Q: The target is the T9SS type A sorting domain-containing protein from an unclassified Aureispira.

Target sequence: MMDLSYELPEGLEKGQLVVTSTTGARMTQVALRNNVGQLTLNTKEWVSGIYFATLFCEGQEAKVFKIVIQK

Starting antibody Fv: VH: EVQLEESGPELVRPGTSVKISCKASGYTFTNSFTGWVKQRPGHGFEWIGDIRPGDGFTTNNEKFRGKAILTADTSSSTAYMQLSSLTSEDSAVYFCAREDGDSAPGTYWGQGTSVTVSS VL: DIVLTQAAFSNPVTLGASASISCRSSKSLVNSFGIIYLYWYLQKPGQSPQLLIYQASNRASGAPDRFSGSGSGTDFTLRISRVEAEDVGVYYCAQIYVFPATFGGGTKLEIK

Computed backbone of the complex, before any changes:
């Protein structure tokens, strides 16, 4: 389990959080309905490695987080 | 080994619906995204959408809103795509693919389902 | 939607020669950490697509080492050294950066 806090760019109320592996495989996707929030990712099935959580607003990258899973 | 087996060819009339299946094996079906892609001669590939079977979450291409409905049955490890209100524009080969996991996206594809819409 | 542009045909090549296939994207496919979400697929006649290159330059498991990819941003190239008869087919670039995922129109490799 991994907790993430996020904040959408000024004036935006909706977004998508997409987590991909280094190969681009999508691990999860969550619709974001508030401009500030917190969510928990279930990482149990993820192998050790680097992942990228990308926050999309209006179809564009607003922010990207690097996630390291070590098991 | 990872395998995706699609249902057989469909010959259908305009205005009807068809449902094609994609049976998965060799991986944890419930936690993997299963994607659907349309291929027509002269139009290349169009991504339709995908589904995470465990909770039914879908991502849908707006171009196919109202045309394609994606579902899954976790007990049989089978993803489904229903195409409605069929026209000649829906005549195509439809592929399912595994979009995630330890492999790069699109490493594993079904064999394709041919749908022919004719009057 | 991100548009990927490919020429419909490669220049015909003789067996054993090199071929290059280009793909141009309407928007950058690179994220802030330098990860490139551009993929190359081969569809041989009568077959499902097979992944050759992921993230612009990495060979997929099972892809012959004569395939290589390069490029960044919006301009990408698939290179095939020592073209073999089994390489005949249509080569597609695809992006999985911004939904909906999109494909180029495909480039048919011709052997003369």
């Amino acid at each position: 389990m991994m907790d993430l806090s996020y904040e959408l760019p000024e004036g935006l109320e909706k977004g998508q959080l997409v987590v991909t592996s280094t190969t681009g495989a999508r691990m999860t996707q969550v619709a974001l309905r508030n401009n500030v929030g917190q969510l928990t990712l279930n990482t149990k099935e993820w192998v050790s490695g680097i992942y990228f959580a990308t926050l999309f607003c209006e179809g564009q990258e607003a922010k990207v987080f690097k996630i390291v899973i070590q098991k | 080994e990872v395998q995706l087996e699609e249902s057989g060819p469909e010959l259908v009339r305009p205005g009807t619906s068809v449902k094609i299946s994609c049976k998965a094996s060799g991986y944890t079906f419930t936690n993997s995204f299963t994607g659907w892609v349309k291929q027509r001669p002269g139009h290349g590939f169009e991504w339709i959408g995908d589904i995470r079977p465990g909770d039914g979450f879908t991502t849908n291409n707006e171009k196919f809103r109202g045309k394609a409905i994606l579902t899954a049955d976790t007990s049989s490890s089978t993803a489904y795509m229903q195409l409605s209100s069929l026209t000649s524009e829906d005549s195509a080969v439809y592929f399912c693919a595994r979009e995630d996991g330890d492999s790069a996206p699109g490493t594993y594809w079904g064999q394709g389902t041919s749908v022919t819409v004719s009057s | 939607d991100i548009v990927l542009t490919q020429a419909a045909f490669s220049n015909p090549v003789t067996l054993g020669a090199s071929a290059s296939i280009s793909c141009r994207s309407s928007k950058s496919l690179v994220n802030s950490f330098g990860i490139i979400y551009l993929y190359w697929y081969l569809q041989k006649p009568g077959q499902s697509p097979q992944l050759l290159i992921y993230q612009a330059s990495n060979r997929a498991s099972g892809a012959p080492d004569r395939f290589s990819g390069s490029g960044s941003g919006t301009d990408f190239t698939l290179r095939i050294s020592r073209v073999e008869a089994e390489d005949v087919g249509v080569y597609y670039c695809a992006q999985i950066y911004v939904f909906p995922a999109t494909f180029g129109g495909g480039t048919k490799l011709e052997i003369k």

A: Every structure and change in binding described here is predicted, not measured.

Q: Numbering each chain sequentially, take P to T at position 105 in VH CDR-H3. Which binds more strongly, this mutant or the start?

A: The start is predicted to bind more strongly, so it remains the working design. Neither has a reliable placement on the target, so contacts cannot explain the difference.

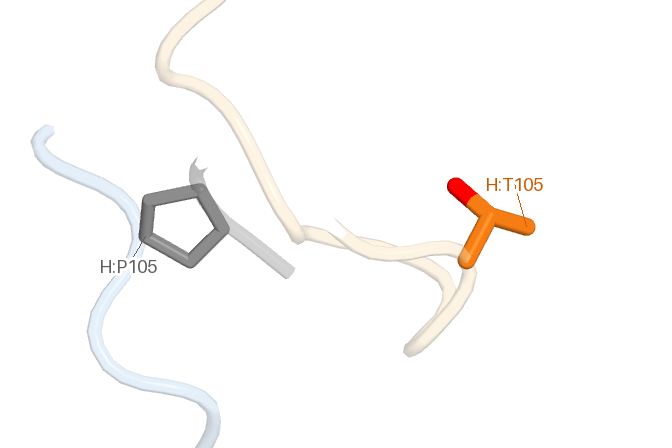
VH P to T at position 105, with the old binder laid onto the new pose, the old side chain gray and the new orange; target residues, otherwise blue, are too distant to draw. Throughout, dashed lines are the polar contacts of just the one model drawn; the description keeps to bonds found in a majority of the models.

Q: What is the predicted consequence of D to G at position 100, also in VH CDR-H3?

A: Improvement. The previously uncertain complex now settles, with VH G100 grazing target A25 and R26. Glycine offers little contact, so it may help by removing a crowded charge or letting the loop bend. This becomes the working design.

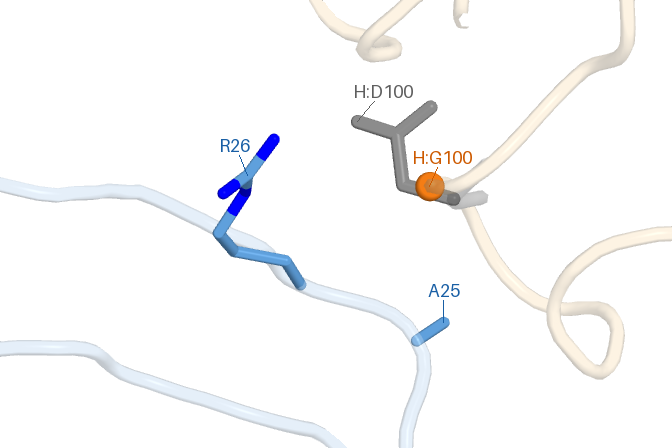
VH D to G at position 100, with target A25 and R26.

Q: Does F to W at position 57 in VH CDR-H2 tighten or loosen the modelled complex?

A: Neither, so F57 stays. The phenylalanine rests against target Q29, whereas tryptophan meets A31. VH R52 gains a hydrogen bond to the target's Q29 backbone, but VL Y37 loses contact with target G24. These changes may cancel.

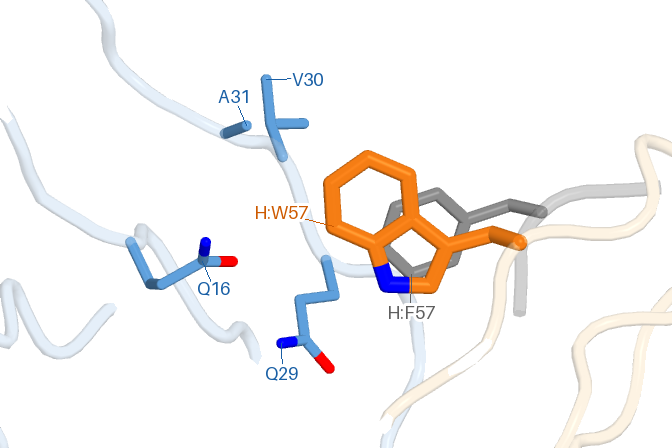
VH F to W at position 57, with target Q16, Q29, V30 and A31.

Q: Is D to R at position 50 in VH CDR-H2 an upgrade?

A: No, it is a large predicted downgrade and is dropped. VH D50 forms a salt bridge with target R26. Arginine probably replaces that attraction with repulsion, and the mutant has no dependable binding position.

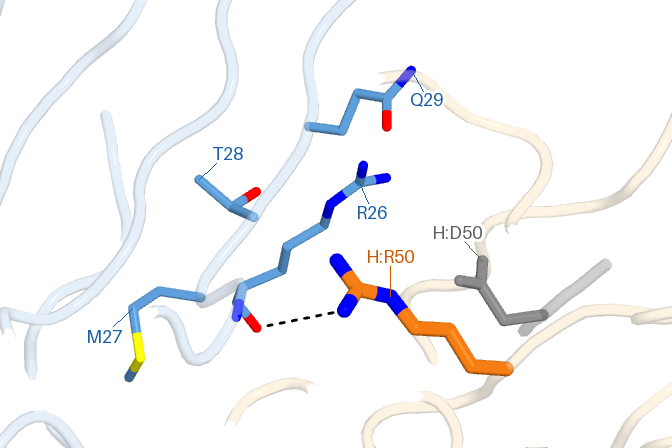
VH D to R at position 50, with target R26, M27, T28 and Q29.

Q: Where does a mutant with S to Y at position 32 and Y to Q at position 37, both in VL CDR-L1, stand?

A: Far behind the working design in predicted binding, so neither is kept. VL S32 hydrogen-bonds to target E61, while VL Y37 hydrogen-bonds to target T20 and lies against T20 and G24. The mutant's placement is uncertain. Added bulk at 32 or the missing ring at 37 could be responsible.

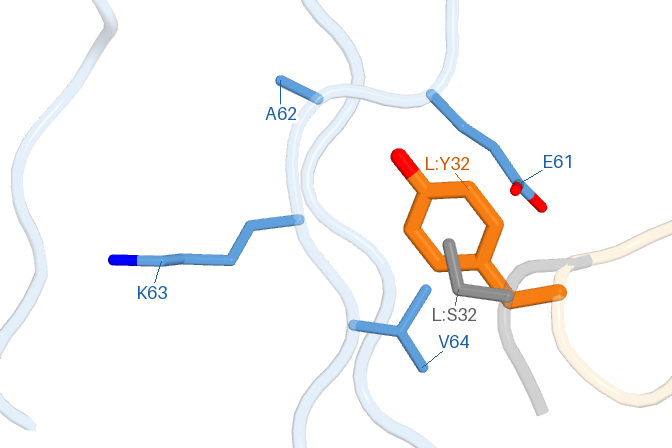
VL S to Y at position 32, with target E61, A62, K63 and V64.

Q: What would you expect from E to T at position 99 in VH CDR-H3, together with F to E at position 99 in VL CDR-L3?

A: Probably stronger binding, and both join the working design. VH E99 has a salt bridge and a backbone hydrogen bond with target R26; threonine hydrogen-bonds to the same residue. VL F99 leans on that arginine, whereas its replacement hydrogen-bonds to target Q29. This pairing alone cannot show which mutation helps.

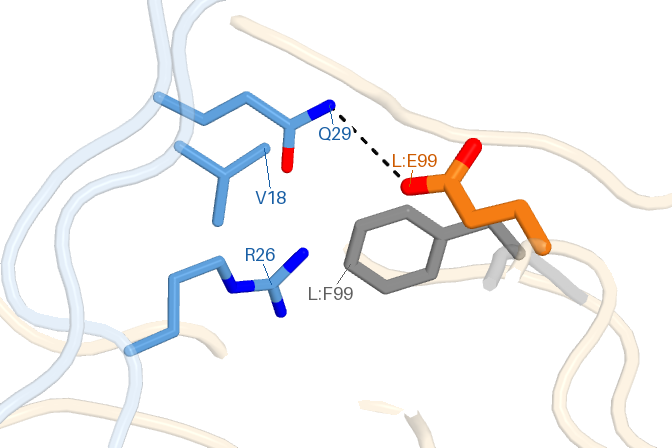
VL F to E at position 99, with target V18, R26 and Q29.

Q: How does F to D at position 33 in VH CDR-H1 rank against the working design?

A: The working design appears far stronger and stands. The ring of VH F33 covers target R26 and T28, while the aspartate mutant finds no convincing fit. A broad surface seems more useful here than another negative charge near the arginine.

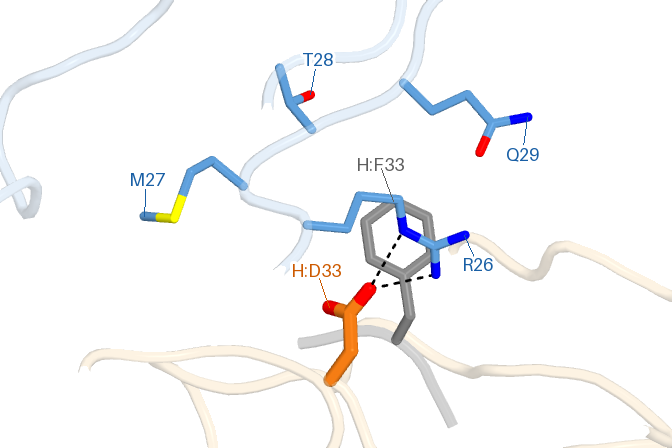
VH F to D at position 33, with target R26, M27, T28 and Q29.

Q: Briefly, what follows from R to S at position 52 in VH CDR-H2, plus Q to Y at position 55 in VL CDR-L2?

A: A steep predicted decline, so both are discarded. VH R52 hydrogen-bonds to target T28 and the Q29 backbone. VL Q55 hydrogen-bonds to the target's T22 backbone and touches T23. The mutant cannot be placed reliably. Serine may be too short or tyrosine too bulky, but their effects cannot be separated.

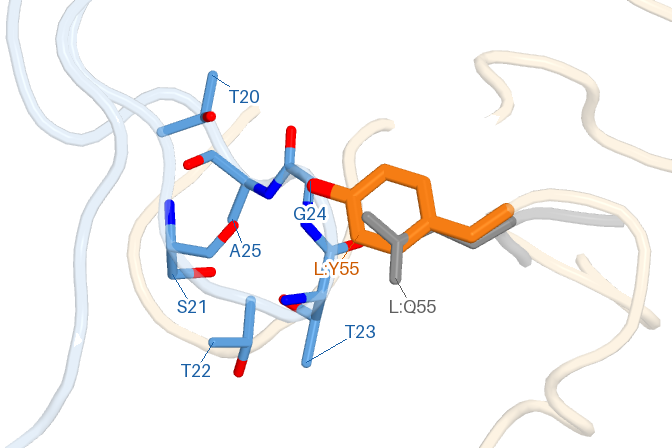
VL Q to Y at position 55, with the mutant laid onto the earlier pose beside target T20 through A25.

Q: Does going back from T to E at position 99 in VH tighten or loosen the complex?

A: It loosens the modelled complex, so T99 stays. Threonine hydrogen-bonds to target R26. Glutamate instead lies along that arginine, forming a salt bridge and a hydrogen bond to its backbone, and VH D50 also nestles against it. These contacts do not explain the decline. With VH D50 and VL E99 present, another acid may be too much. The reversal does show that threonine contributes in this setting.

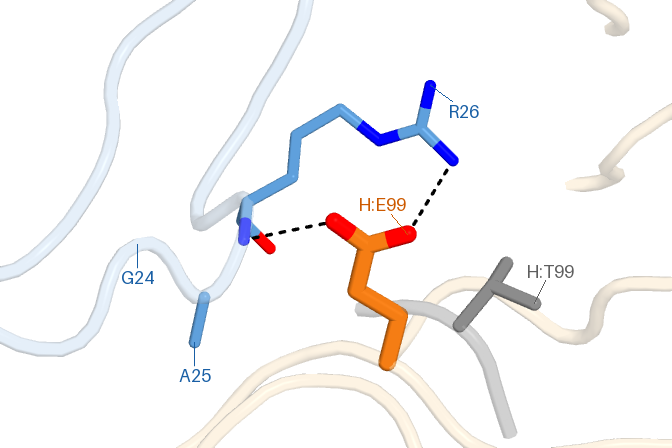
VH T to E at position 99, with target G24, A25 and R26.

Q: Is F to D at position 33 in VL CDR-L1 an upgrade?

A: No, the prediction is a severe downgrade, and it is set aside. VL F33 sits against target F52, V64, F65 and K66. Aspartate leaves the binding position unresolved, probably because a small charged group suits this largely hydrophobic patch poorly.

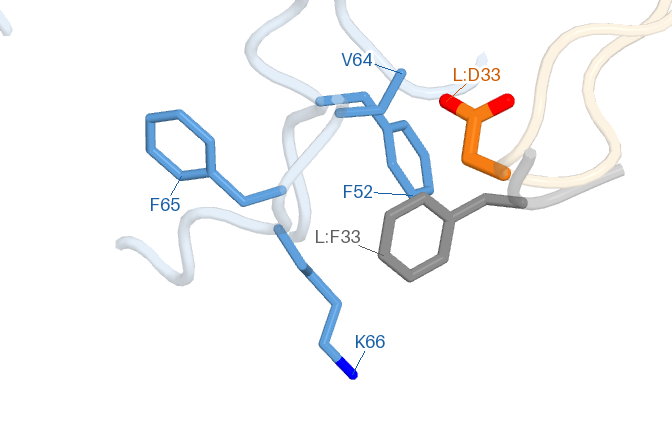
VL F to D at position 33, with the mutant laid onto the earlier pose beside target F52, V64, F65 and K66.

Q: Where does T to R at position 99 in VH stand?

A: Behind the working design in the prediction, so threonine remains. Its hydrogen bond to target R26 gives way to an uncertain complex. Arginine may repel R26, and since glutamate also does worse, this position seems to prefer something small and neutral.

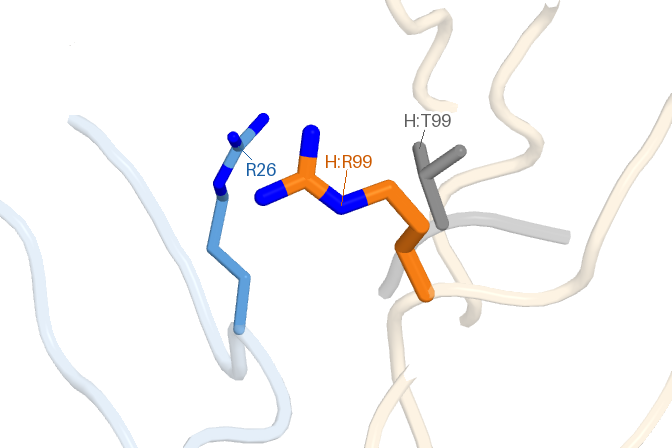
VH T to R at position 99, with target R26.

Q: What would V to Y at position 98 in VL CDR-L3 do to binding?

A: Probably strengthen it, and it enters the working design. Valine only brushes target F56 and G59, whereas tyrosine settles against F56. VL K27 also gains a hydrogen bond to target Q60, and VL Y97 gains contact with target T54. The larger ring plausibly closes a gap.

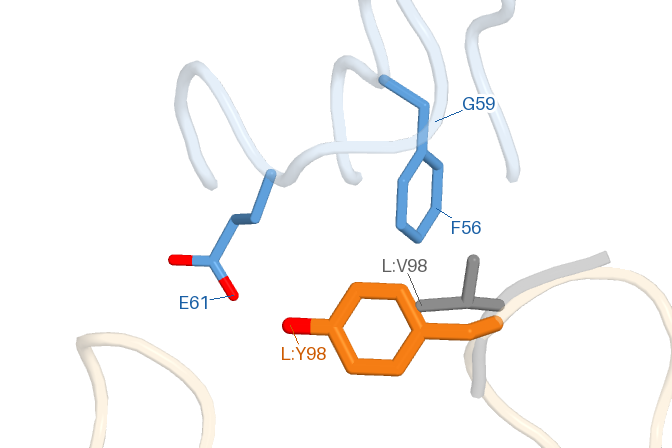
VL V to Y at position 98, with target F56, G59 and E61.

Q: Which binds more strongly, the working design or a VH mutant with D to R at position 50 and G to R at position 100?

A: The working design, by a wide predicted margin, so it stands. VH D50 pairs with target R26, and VH G100 skims target A25 and R26. With both arginines, no trustworthy arrangement emerges. The mutation at 50 is very damaging alone, so the effect at 100 is unclear.

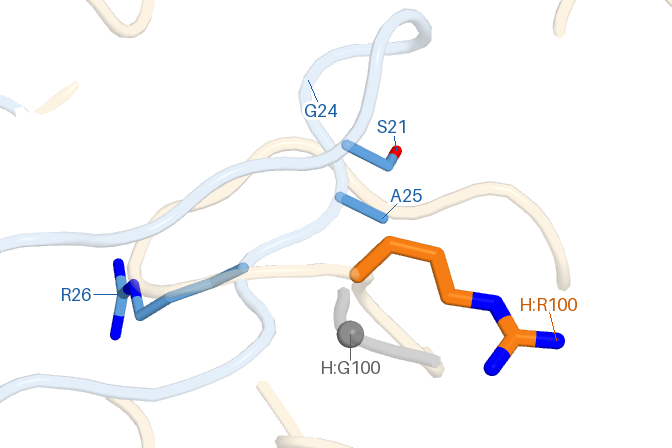
VH G to R at position 100, with the mutant laid onto the earlier pose beside target S21, G24, A25 and R26.

Q: What is predicted for S to G at position 32 with F to Y at position 33, both in VL?

A: Improvement. VL S32 by now only grazes target E61 and V64, and glycine makes no lasting contact. VL Y33 keeps the phenylalanine's contacts with target F52, V64 and K66 and regains F65, while VL I35 gains contact with target T22. A more flexible loop may seat the ring better, though neither mutation can be credited alone. Both carry forward.

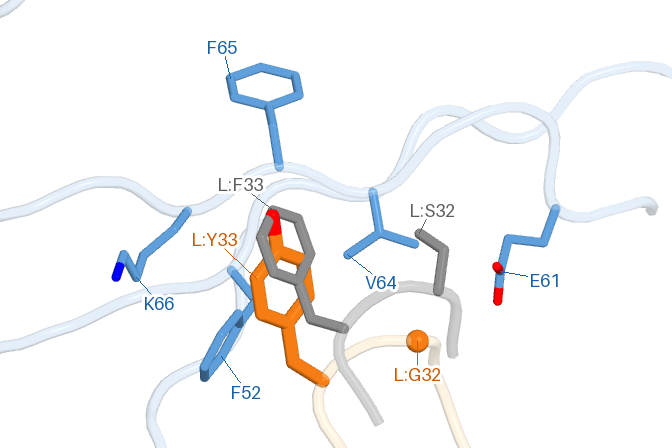
VL F to Y at position 33 and S to G at position 32, with target F52, E61, V64, F65 and K66.

Q: Does A to F at position 101 in VL CDR-L3 tighten or loosen the modelled complex?

A: Neither, so A101 stays. Alanine has no steady contact, while phenylalanine reaches target R26. VH P105 also meets target G24, and VL E99 hydrogen-bonds to target Q29. However, VH G101 loses its backbone hydrogen bond with target R26, VL Y39 loses its bond to the target's G24 backbone, and VL I35 leaves target T22. It looks like an even trade.

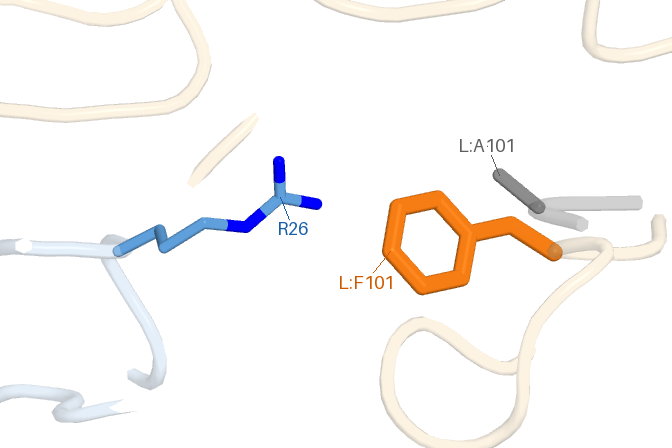
VL A to F at position 101, with target R26.

Q: Is I to R at position 96 in VL CDR-L3 an upgrade?

A: No, it is a large predicted downgrade and is not kept. Isoleucine has no consistent target contact, but arginine puts positive charge near target R26. VH T99 and G101 lose their hydrogen bonds to that residue, and VL N31 leaves target V64. New contacts, including a salt bridge from VL E99 to target R26, apparently cannot offset the repulsion.

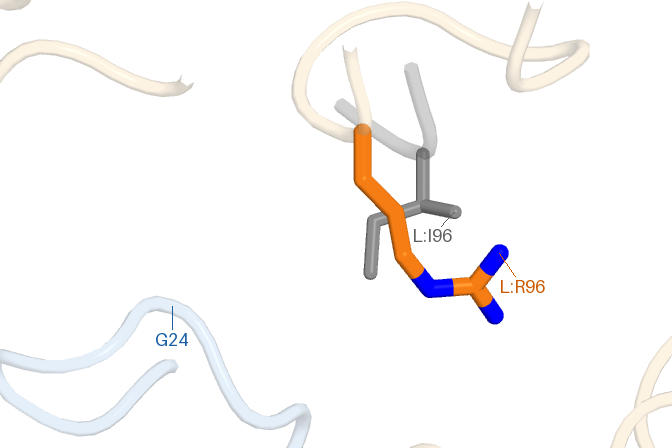
VL I to R at position 96, with target G24.

Q: Which design is best overall?

A: The one combining VH T99 and G100 with VL G32, Y33, Y98 and E99. It is predicted to bind far better than the start, with moderate confidence in its interface.

Final sequence: VH: EVQLEESGPELVRPGTSVKISCKASGYTFTNSFTGWVKQRPGHGFEWIGDIRPGDGFTTNNEKFRGKAILTADTSSSTAYMQLSSLTSEDSAVYFCARTGGDSAPGTYWGQGTSVTVSS VL: DIVLTQAAFSNPVTLGASASISCRSSKSLVNGYGIIYLYWYLQKPGQSPQLLIYQASNRASGAPDRFSGSGSGTDFTLRISRVEAEDVGVYYCAQIYYEPATFGGGTKLEIK

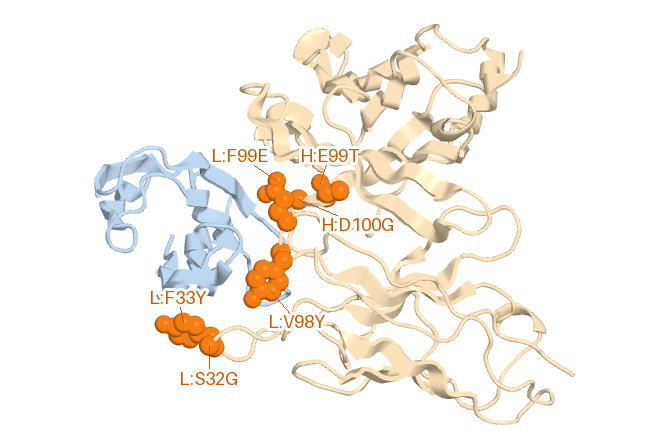
The final complex, with the target pale blue, the binder pale orange and side chains that differ from the start as orange spheres.

Q: What does this target want from a binder?

A: The predictions favor a carefully fitted site around target R26: an acid at VH D50, a ring at VH F33, a small neutral partner at VH T99, and glycine at VH 100 beside the backbone hydrogen bond from VH G101.

They also favor aromatic side chains at VL 33, against target F52, V64, F65 and K66, and at VL 98, against target F56. VH R52, VL Y37 and VL Q55 supply hydrogen bonds that seem worth preserving, though each is changed only alongside another mutation.

They disfavor arginine near target R26, glutamate at VH 99 in the improved design, and aspartate at position 33 of either chain. Extra bulk at VH 57 or VL 101 brings no predicted gain.